# A minibinder at the F17 and F67 surface of acylphosphatase

The target was an acylphosphatase from Pseudomonadota: MVISRKIFISGRVQGVFFRESTRQKADDLKLQGGVRNLNDGRVEVQVTGQEERVQRLIKWLKMGPKFAKVSTIEVIEMDVSERTDDPSALQQNAVFDVWSTK

The starting design was a 71-residue minibinder: PPPAPAPGMTPEEEARELIRYARELRGLPLDDPRVVALKAWFDAFMDRLDGKPLPPEIMDGLVPIHFRFYQ

Co-folded model of the target and the binder:
């Protein structure tokens, strides 16, 4: 069962290797999508893959890498018809990338 | 042992020295005294930085150090 989620992560989450750590974790989990910093200080993750593996990524995101201090995490179901503002959209073969700051 | 940051050394300059030192220690085991010192320096640097932004190319250079110690 394949699902998609948009995830917003708040706290001390920029400048602590959050994006590359997320990319490595998502790659290990065979998940597609991407991660970026936002100008408001949050990190945004968009992820698609098997539901169980997506939930494992979300569980990890609540902790983040060593130097992160995650305050809150917001998980939003993604509608595939509303992904038009994401030009780095998912590539085949479980590609998960770090995206430009938005 | 890695050099202590000099008065007036910027976080960018300190990060570049960290990166250079880490490269010199590439391949050494985690229990080598120099690698232990590198980890201590890196951890203290990250604590002092406290999430302040560094230029992307500098942060990219720090990535291998982080993942050497924290996976």
């Amino acid at each position: 069962m394949v699902i998609s989620r948009k995830i917003f992560i708040s706290g001390r989450v920029q400048g602590v290797f959050f994006r590359e750590s997320t990319r490595q974790k998502a790659d290990d989990l065979k998940l597609q999508g991407g991660v970026r910093n936002l100008n408001d200080g949050r990190v945004e993750v968009q992820v698609t893959g098997q539901e169980e593996r997506v939930q494992r990524l979300i569980k990890w995101l609540k902790m983040g890498p060593k130097f992160a201090k995650v305050s809150t995490i917001e998980v939003i179901e993604m509608d595939v018809s509303e992904r038009t503002d994401d030009p780095s959209a998912l590539q085949q073969n479980a590609v998960f990338d770090v995206w430009s700051t938005k | 042992p890695p050099p202590a940051p000099a008065p007036g050394m910027t976080p960018e300059e300190e990060a570049r020295e960290l990166i250079r030192y880490a490269r010199e220690l590439r391949g050494l085991p985690l229990d080598d005294p120099r690698v232990v010192a590198l980890k201590a320096w890196f951890d203290a640097f990250m604590d002092r930085l406290d999430g302040k932004p560094l230029p992307p190319e500098i942060m990219d250079g720090l990535v291998p150090i982080h993942f050497r110690f924290y996976q």

The site comprised two target loops, one carrying R12, Q14, G15 and F17 and the other K66 and F67, along with a helix bearing R19, E20, S21 and Q24. The binder faced it mainly with its second and third helices. Both chains had an F67, so I name the chain each time. All structures, and all gains, losses and ties, were computed estimates rather than measurements.

## Helix 3 over target F17

The first candidate carried H66L, replacing a binder histidine that lay against target F17 and F67. The prediction was that with this leucine in the binder, binding would weaken greatly. No reliable bound arrangement emerged, so there were no new contacts to inspect. I inferred that hydrophobicity alone was not enough here, and that the histidine's flat ring or polarity mattered.

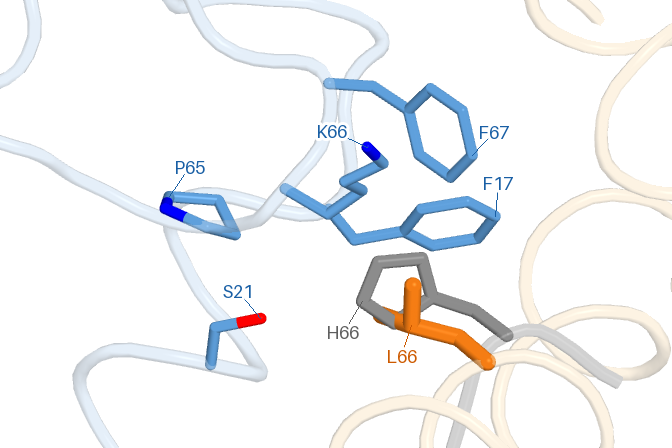
Binder H66L with target F17, S21, P65, K66 and F67, showing the old side chain in gray, the new one in orange and target residues in blue. Only one of the repeated predictions is pictured each time, with dashes for its possible hydrogen bonds; the discussion ignores those that don't recur across predictions.

L62Y changed a leucine one turn earlier in the same helix, which rested on target F17. Predicted affinity went sharply down, and the starting design remained the template, the best design so far and the basis for the next candidate. This variant could not be placed on the target with confidence either. A long, rigid tyrosine probably did not fit the space that leucine had filled.

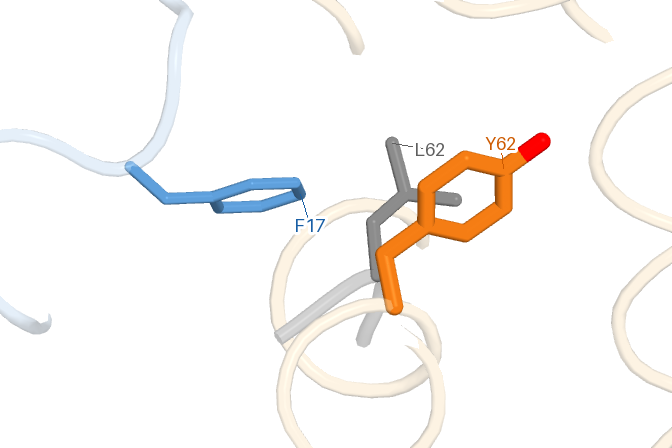
Binder L62Y beside target F17.

## Helix 2 and the periphery

D43A replaced a helix 2 aspartate that only grazed target F67. Relative to the template, it strengthened the modelled association and was carried forward. The alanine sat properly against the same ring. A carboxylate is costly to strip of water beside a nonpolar surface, so a methyl group was probably the easier neighbour.

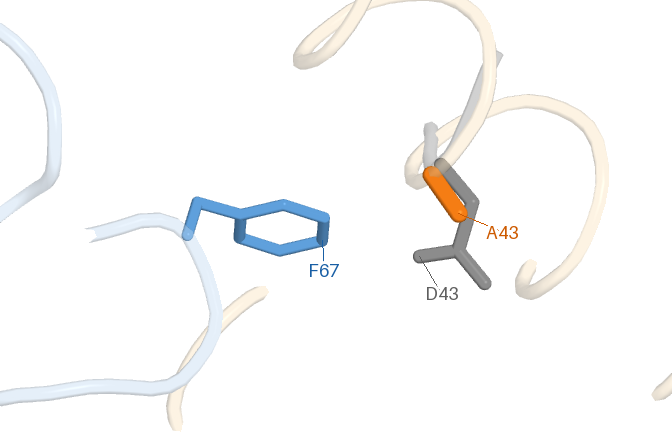
Binder D43A beside target F67.

P3A/P56D exchanged two binder prolines, one in the N-terminal loop and one in helix 3, neither in sustained contact with the target. As I read the prediction, the pair was a gain for binding, and both replacements joined the template. Neither new residue made a lasting contact, so the interface did not explain the gain, and neither could be credited alone.

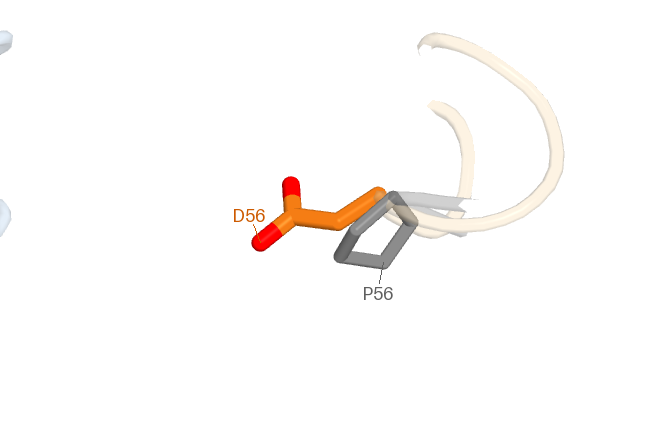
Binder P56D, with no target residue near enough to be drawn.

D47W put tryptophan in place of another helix 2 aspartate that brushed target F67. With it in the binder, binding was expected to weaken, and the aspartate stayed. The indole did lie against target R12 and F67, so added contact was no guarantee of improvement. Its rigid bulk may have been awkward at this edge of the site.

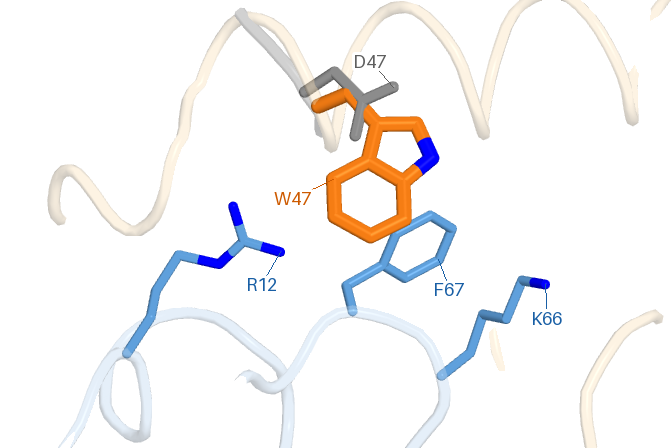
Binder D47W with target R12, K66 and F67.

## The side chains around target F17

M59V shortened a helix 3 methionine that reached target G15 and F17. Computed affinity fell a long way, and the candidate was set aside. Valine still met target F17 but lost G15. Glycine leaves the backbone open to close approach, and the long, flexible methionine probably covered a surface that valine could not reach.

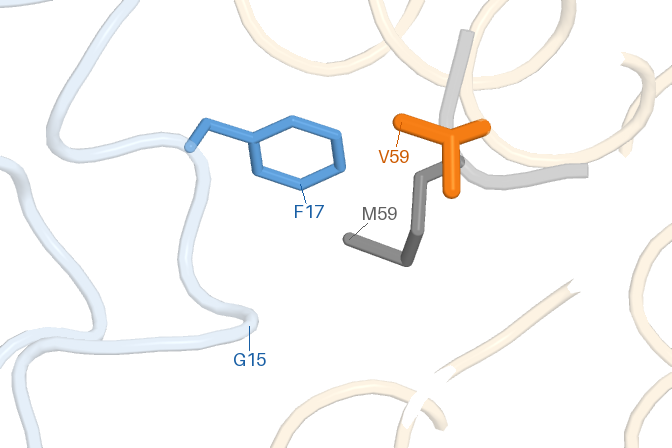
Binder M59V with target G15 and F17.

L62Q offered a polar amide in place of the binder leucine lying on target F17. Compared with the template, it greatly weakened the predicted association, and leucine was retained. The modelling gave no trustworthy complex. Taken with the tyrosine result, this suggested that the position needed a side chain both nonpolar and of moderate size.

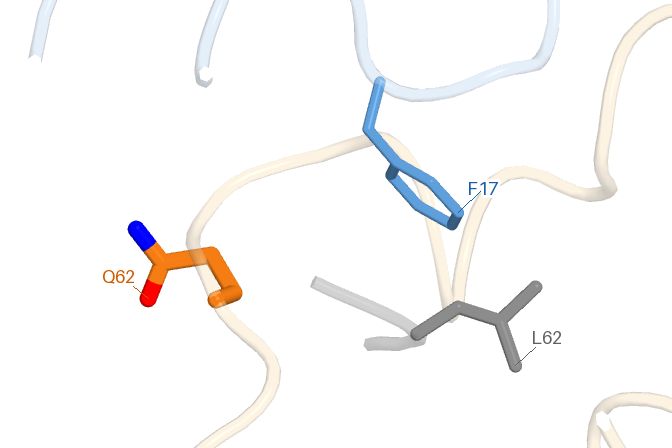
Binder L62Q beside target F17, with the variant laid onto the earlier design's pose.

V63A trimmed the neighbouring binder valine, which also touched target F17. To my eye this was a predicted gain for binding, and it became part of the template. Alanine kept the contact, and binder F67 now reached target F17 as well. The smaller residue may have let the helix settle more closely, and alanine also favors helical structure more than β-branched valine does.

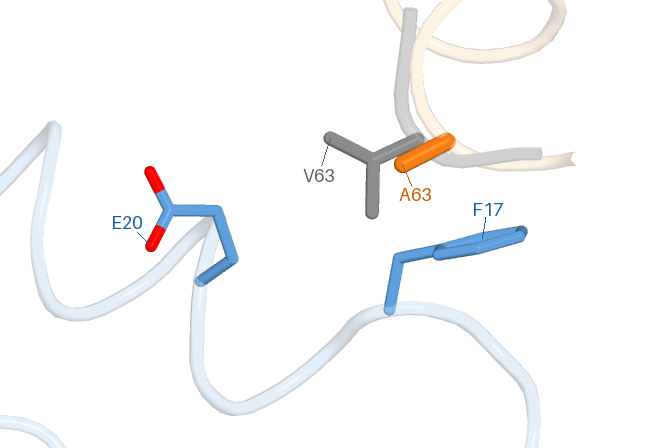
Binder V63A with target F17 and E20.

H66W enlarged the binder ring that lay against target F17 and F67. Introducing it was predicted to weaken binding severely, so histidine stayed. Tryptophan kept both contacts, added target P65 and K66, and formed a hydrogen bond to the K66 backbone, but binder F67 lost its hold on target F17. I suspected that the indole made its contacts at the expense of the packing around it. With leucine also disfavored, histidine's compact, polar ring seemed particularly well suited.

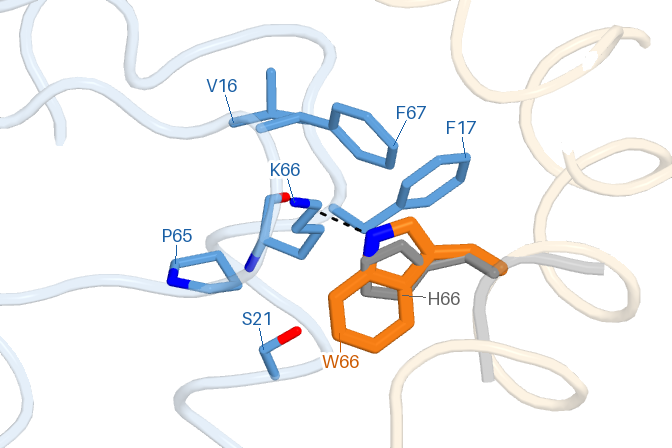
Binder H66W among target V16, F17, S21, P65, K66 and F67.

M46I/M59R changed two binder methionines: M46 in helix 2, which touched target F17 and F67, and M59, which covered target G15 and F17. The affinity estimate dropped steeply, and the pair was not adopted. I46 kept the methionine's partners. R59 held on to target F17 and formed a salt bridge with E20, but it lost G15 and brought its positive charge close to R19. Binder F67 also came away from target F17. The arginine looked the likelier cause, since valine had lost G15 too, but this candidate alone could not separate the replacements.

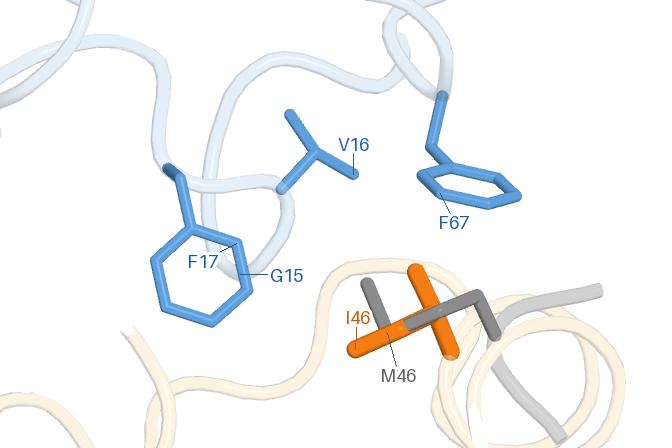
Binder M46I, from the M46I/M59R pair, with target G15, V16, F17 and F67.

## The binder's C-terminal aromatics

Y70D replaced a binder loop tyrosine that leaned on target K66 and F67. Against the template, the modelled association was much weaker, and the tyrosine was kept. Aspartate found no steady partner, not even the target lysine. The broad ring had probably been covering the nonpolar parts of both target side chains, which a short carboxylate could not do.

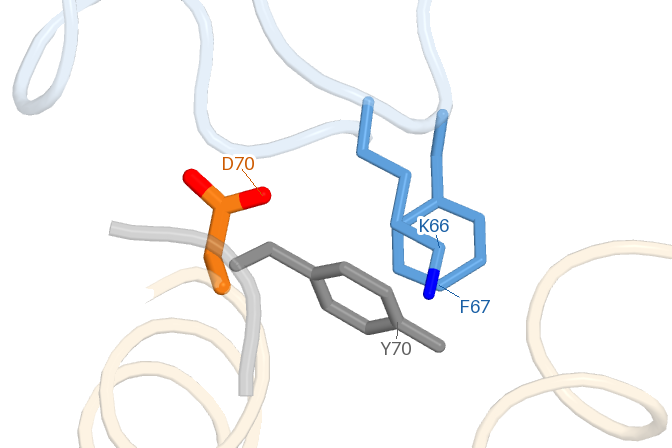
Binder Y70D with target K66 and F67.

F67Q changed the binder's own F67, which spanned target F17 and the helical residues E20, S21 and Q24. I read the prediction as a loss for binding, and the template stood. Glutamine only skimmed target E20 and Q24. Binder Q71 gained a hydrogen bond to target S21, but that apparently did not repay the loss of the ring's packing.

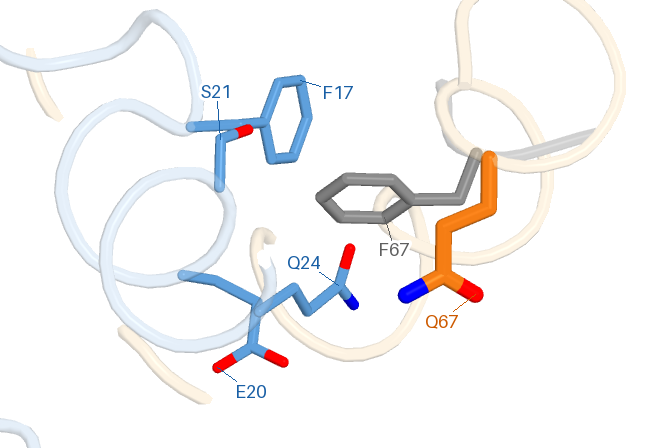
Binder F67Q with target F17, E20, S21 and Q24.

F67Y added just a hydroxyl to that same binder ring lying across target F17 and the adjoining helix. With tyrosine introduced, binding was expected to weaken, and it was not carried forward. Only a glancing contact with target Q24 remained. The hydroxyl may have lacked room or needed water, pushing the ring off the surface, so being aromatic did not seem sufficient.

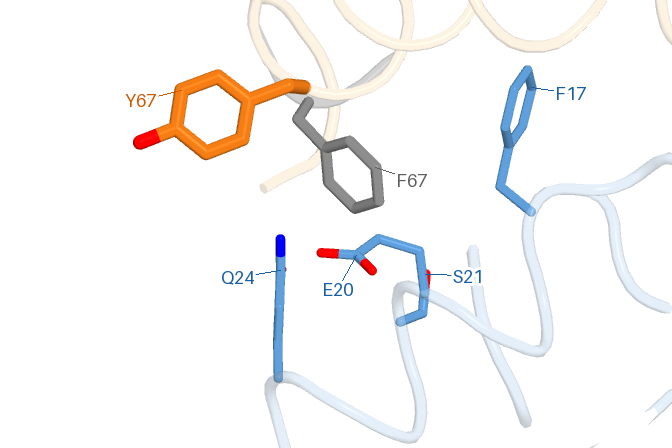
Binder F67Y with target F17, E20, S21 and Q24.

## Helix 2 along target F67

D47R reversed the charge of the binder aspartate at the fringe of target F67. Predicted affinity came out essentially flat, and the template kept D47. Arginine lay against that ring but also came near the positive target K66, so better packing and repulsion may have cancelled. Its flexibility might explain why it was tolerated where tryptophan was not.

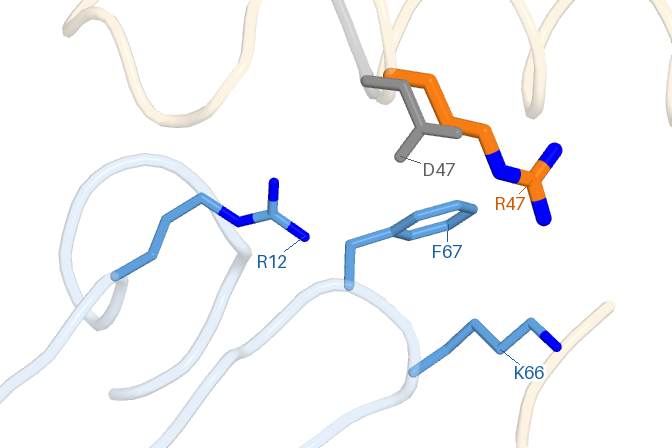
Binder D47R with target R12, K66 and F67.

A43T placed a slightly larger, partly polar residue where the binder alanine met target F67. Relative to the template, it left the computed association about the same, and alanine stayed. Threonine touched the same ring. This suggested that the earlier gain here came from exchanging aspartate for something small and uncharged, with no strict need for alanine.

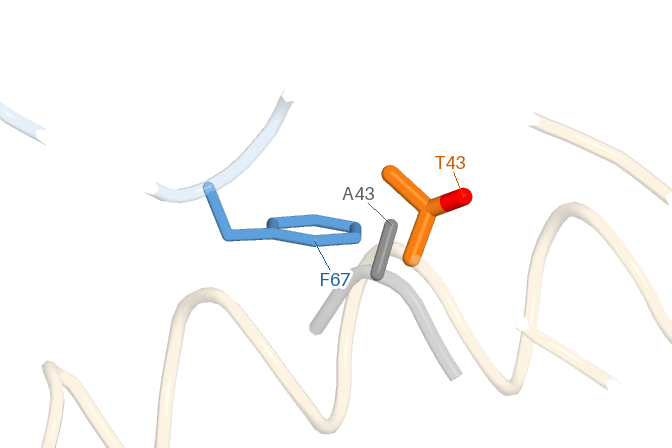
Binder A43T beside target F67.

M46I, on its own, replaced the binder methionine that touched target F17 and F67. The way I saw it, this was a computed gain for binding, and it entered the template. Isoleucine met the same rings, while elsewhere binder P53 settled against target Q14 and binder D56, introduced earlier, formed a salt bridge with target R19. The stiffer side chain may have subtly reseated the binder. The result also pointed to M59R, alone or in combination, as the liability in the earlier pair.

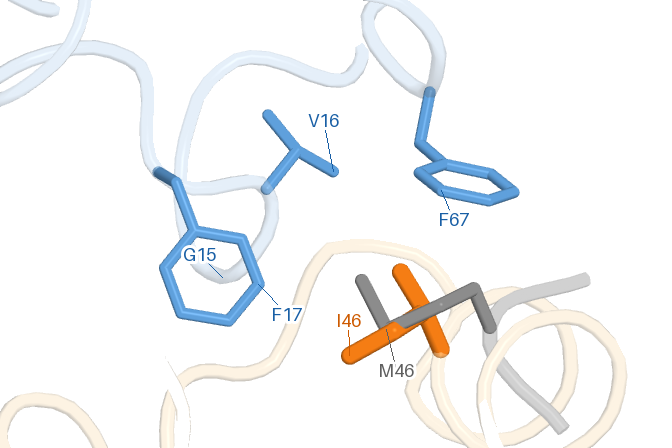
Binder M46I with target G15, V16, F17 and F67.

## Against the target helix

F67S removed the ring of binder F67, which in this template lay along target E20, S21 and Q24. With serine in the binder, binding was predicted to weaken, and phenylalanine was retained. Serine scarcely reached target Q24 and was probably too short and polar to cover the helix. Like glutamine and tyrosine, it gave up most of the contact that phenylalanine had made.

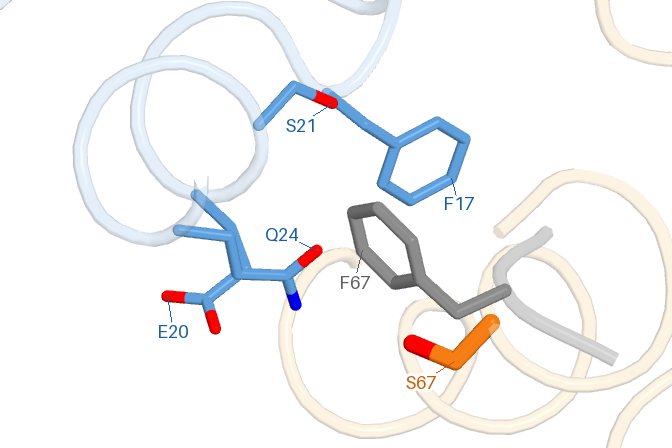
Binder F67S with target F17, E20, S21 and Q24.

## The whole interface

The best design carried P3A/D43A/M46I/P56D/V63A. It was predicted to bind far better than the starting design, and its interface was modelled with confidence.

Its sequence was: PPAAPAPGMTPEEEARELIRYARELRGLPLDDPRVVALKAWFAAFIDRLDGKPLPDEIMDGLAPIHFRFYQ

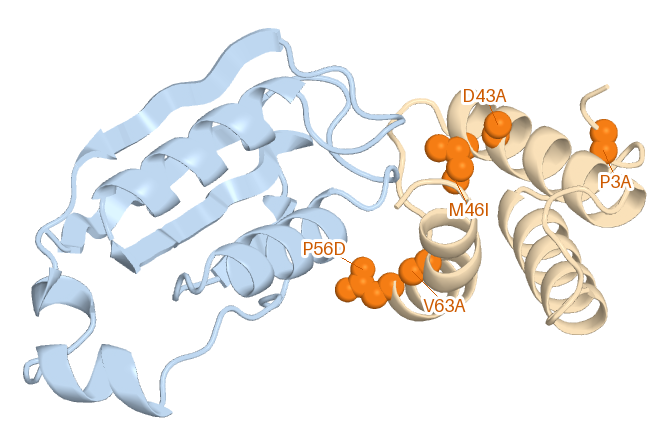
The whole final complex, with the target in pale blue, the binder in pale orange and the side chains that differ from the start as orange spheres.

The predictions favored a closely fitted, largely nonpolar surface around target F17 and F67. On the binder, F42, I46, M59, L62, A63 and H66 surrounded target F17, while A43, I46, H66 and Y70 met target F67. Among the residues tried, the preferences were a small uncharged side chain at 43, isoleucine at 46, methionine reaching target G15 at 59, leucine at 62, alanine at 63 and histidine at 66. An unsubstituted phenyl ring at binder position 67 suited the target helix, and tyrosine at 70 suited the loop bearing target K66.

Charge was accommodated at the rim, where binder D47 and D50 paired with target R12 and binder D56 with target R19 in the final model, although the worth of each bridge was not isolated. The predictions argued against acidic residues at binder positions 43 and 70, large rings at 47, 62 and 66, polar replacements at 62 and 67, and shortening or probably charging position 59. They favored preserving the fit around the target's phenylalanines over adding hydrogen bonds or salt bridges at its expense.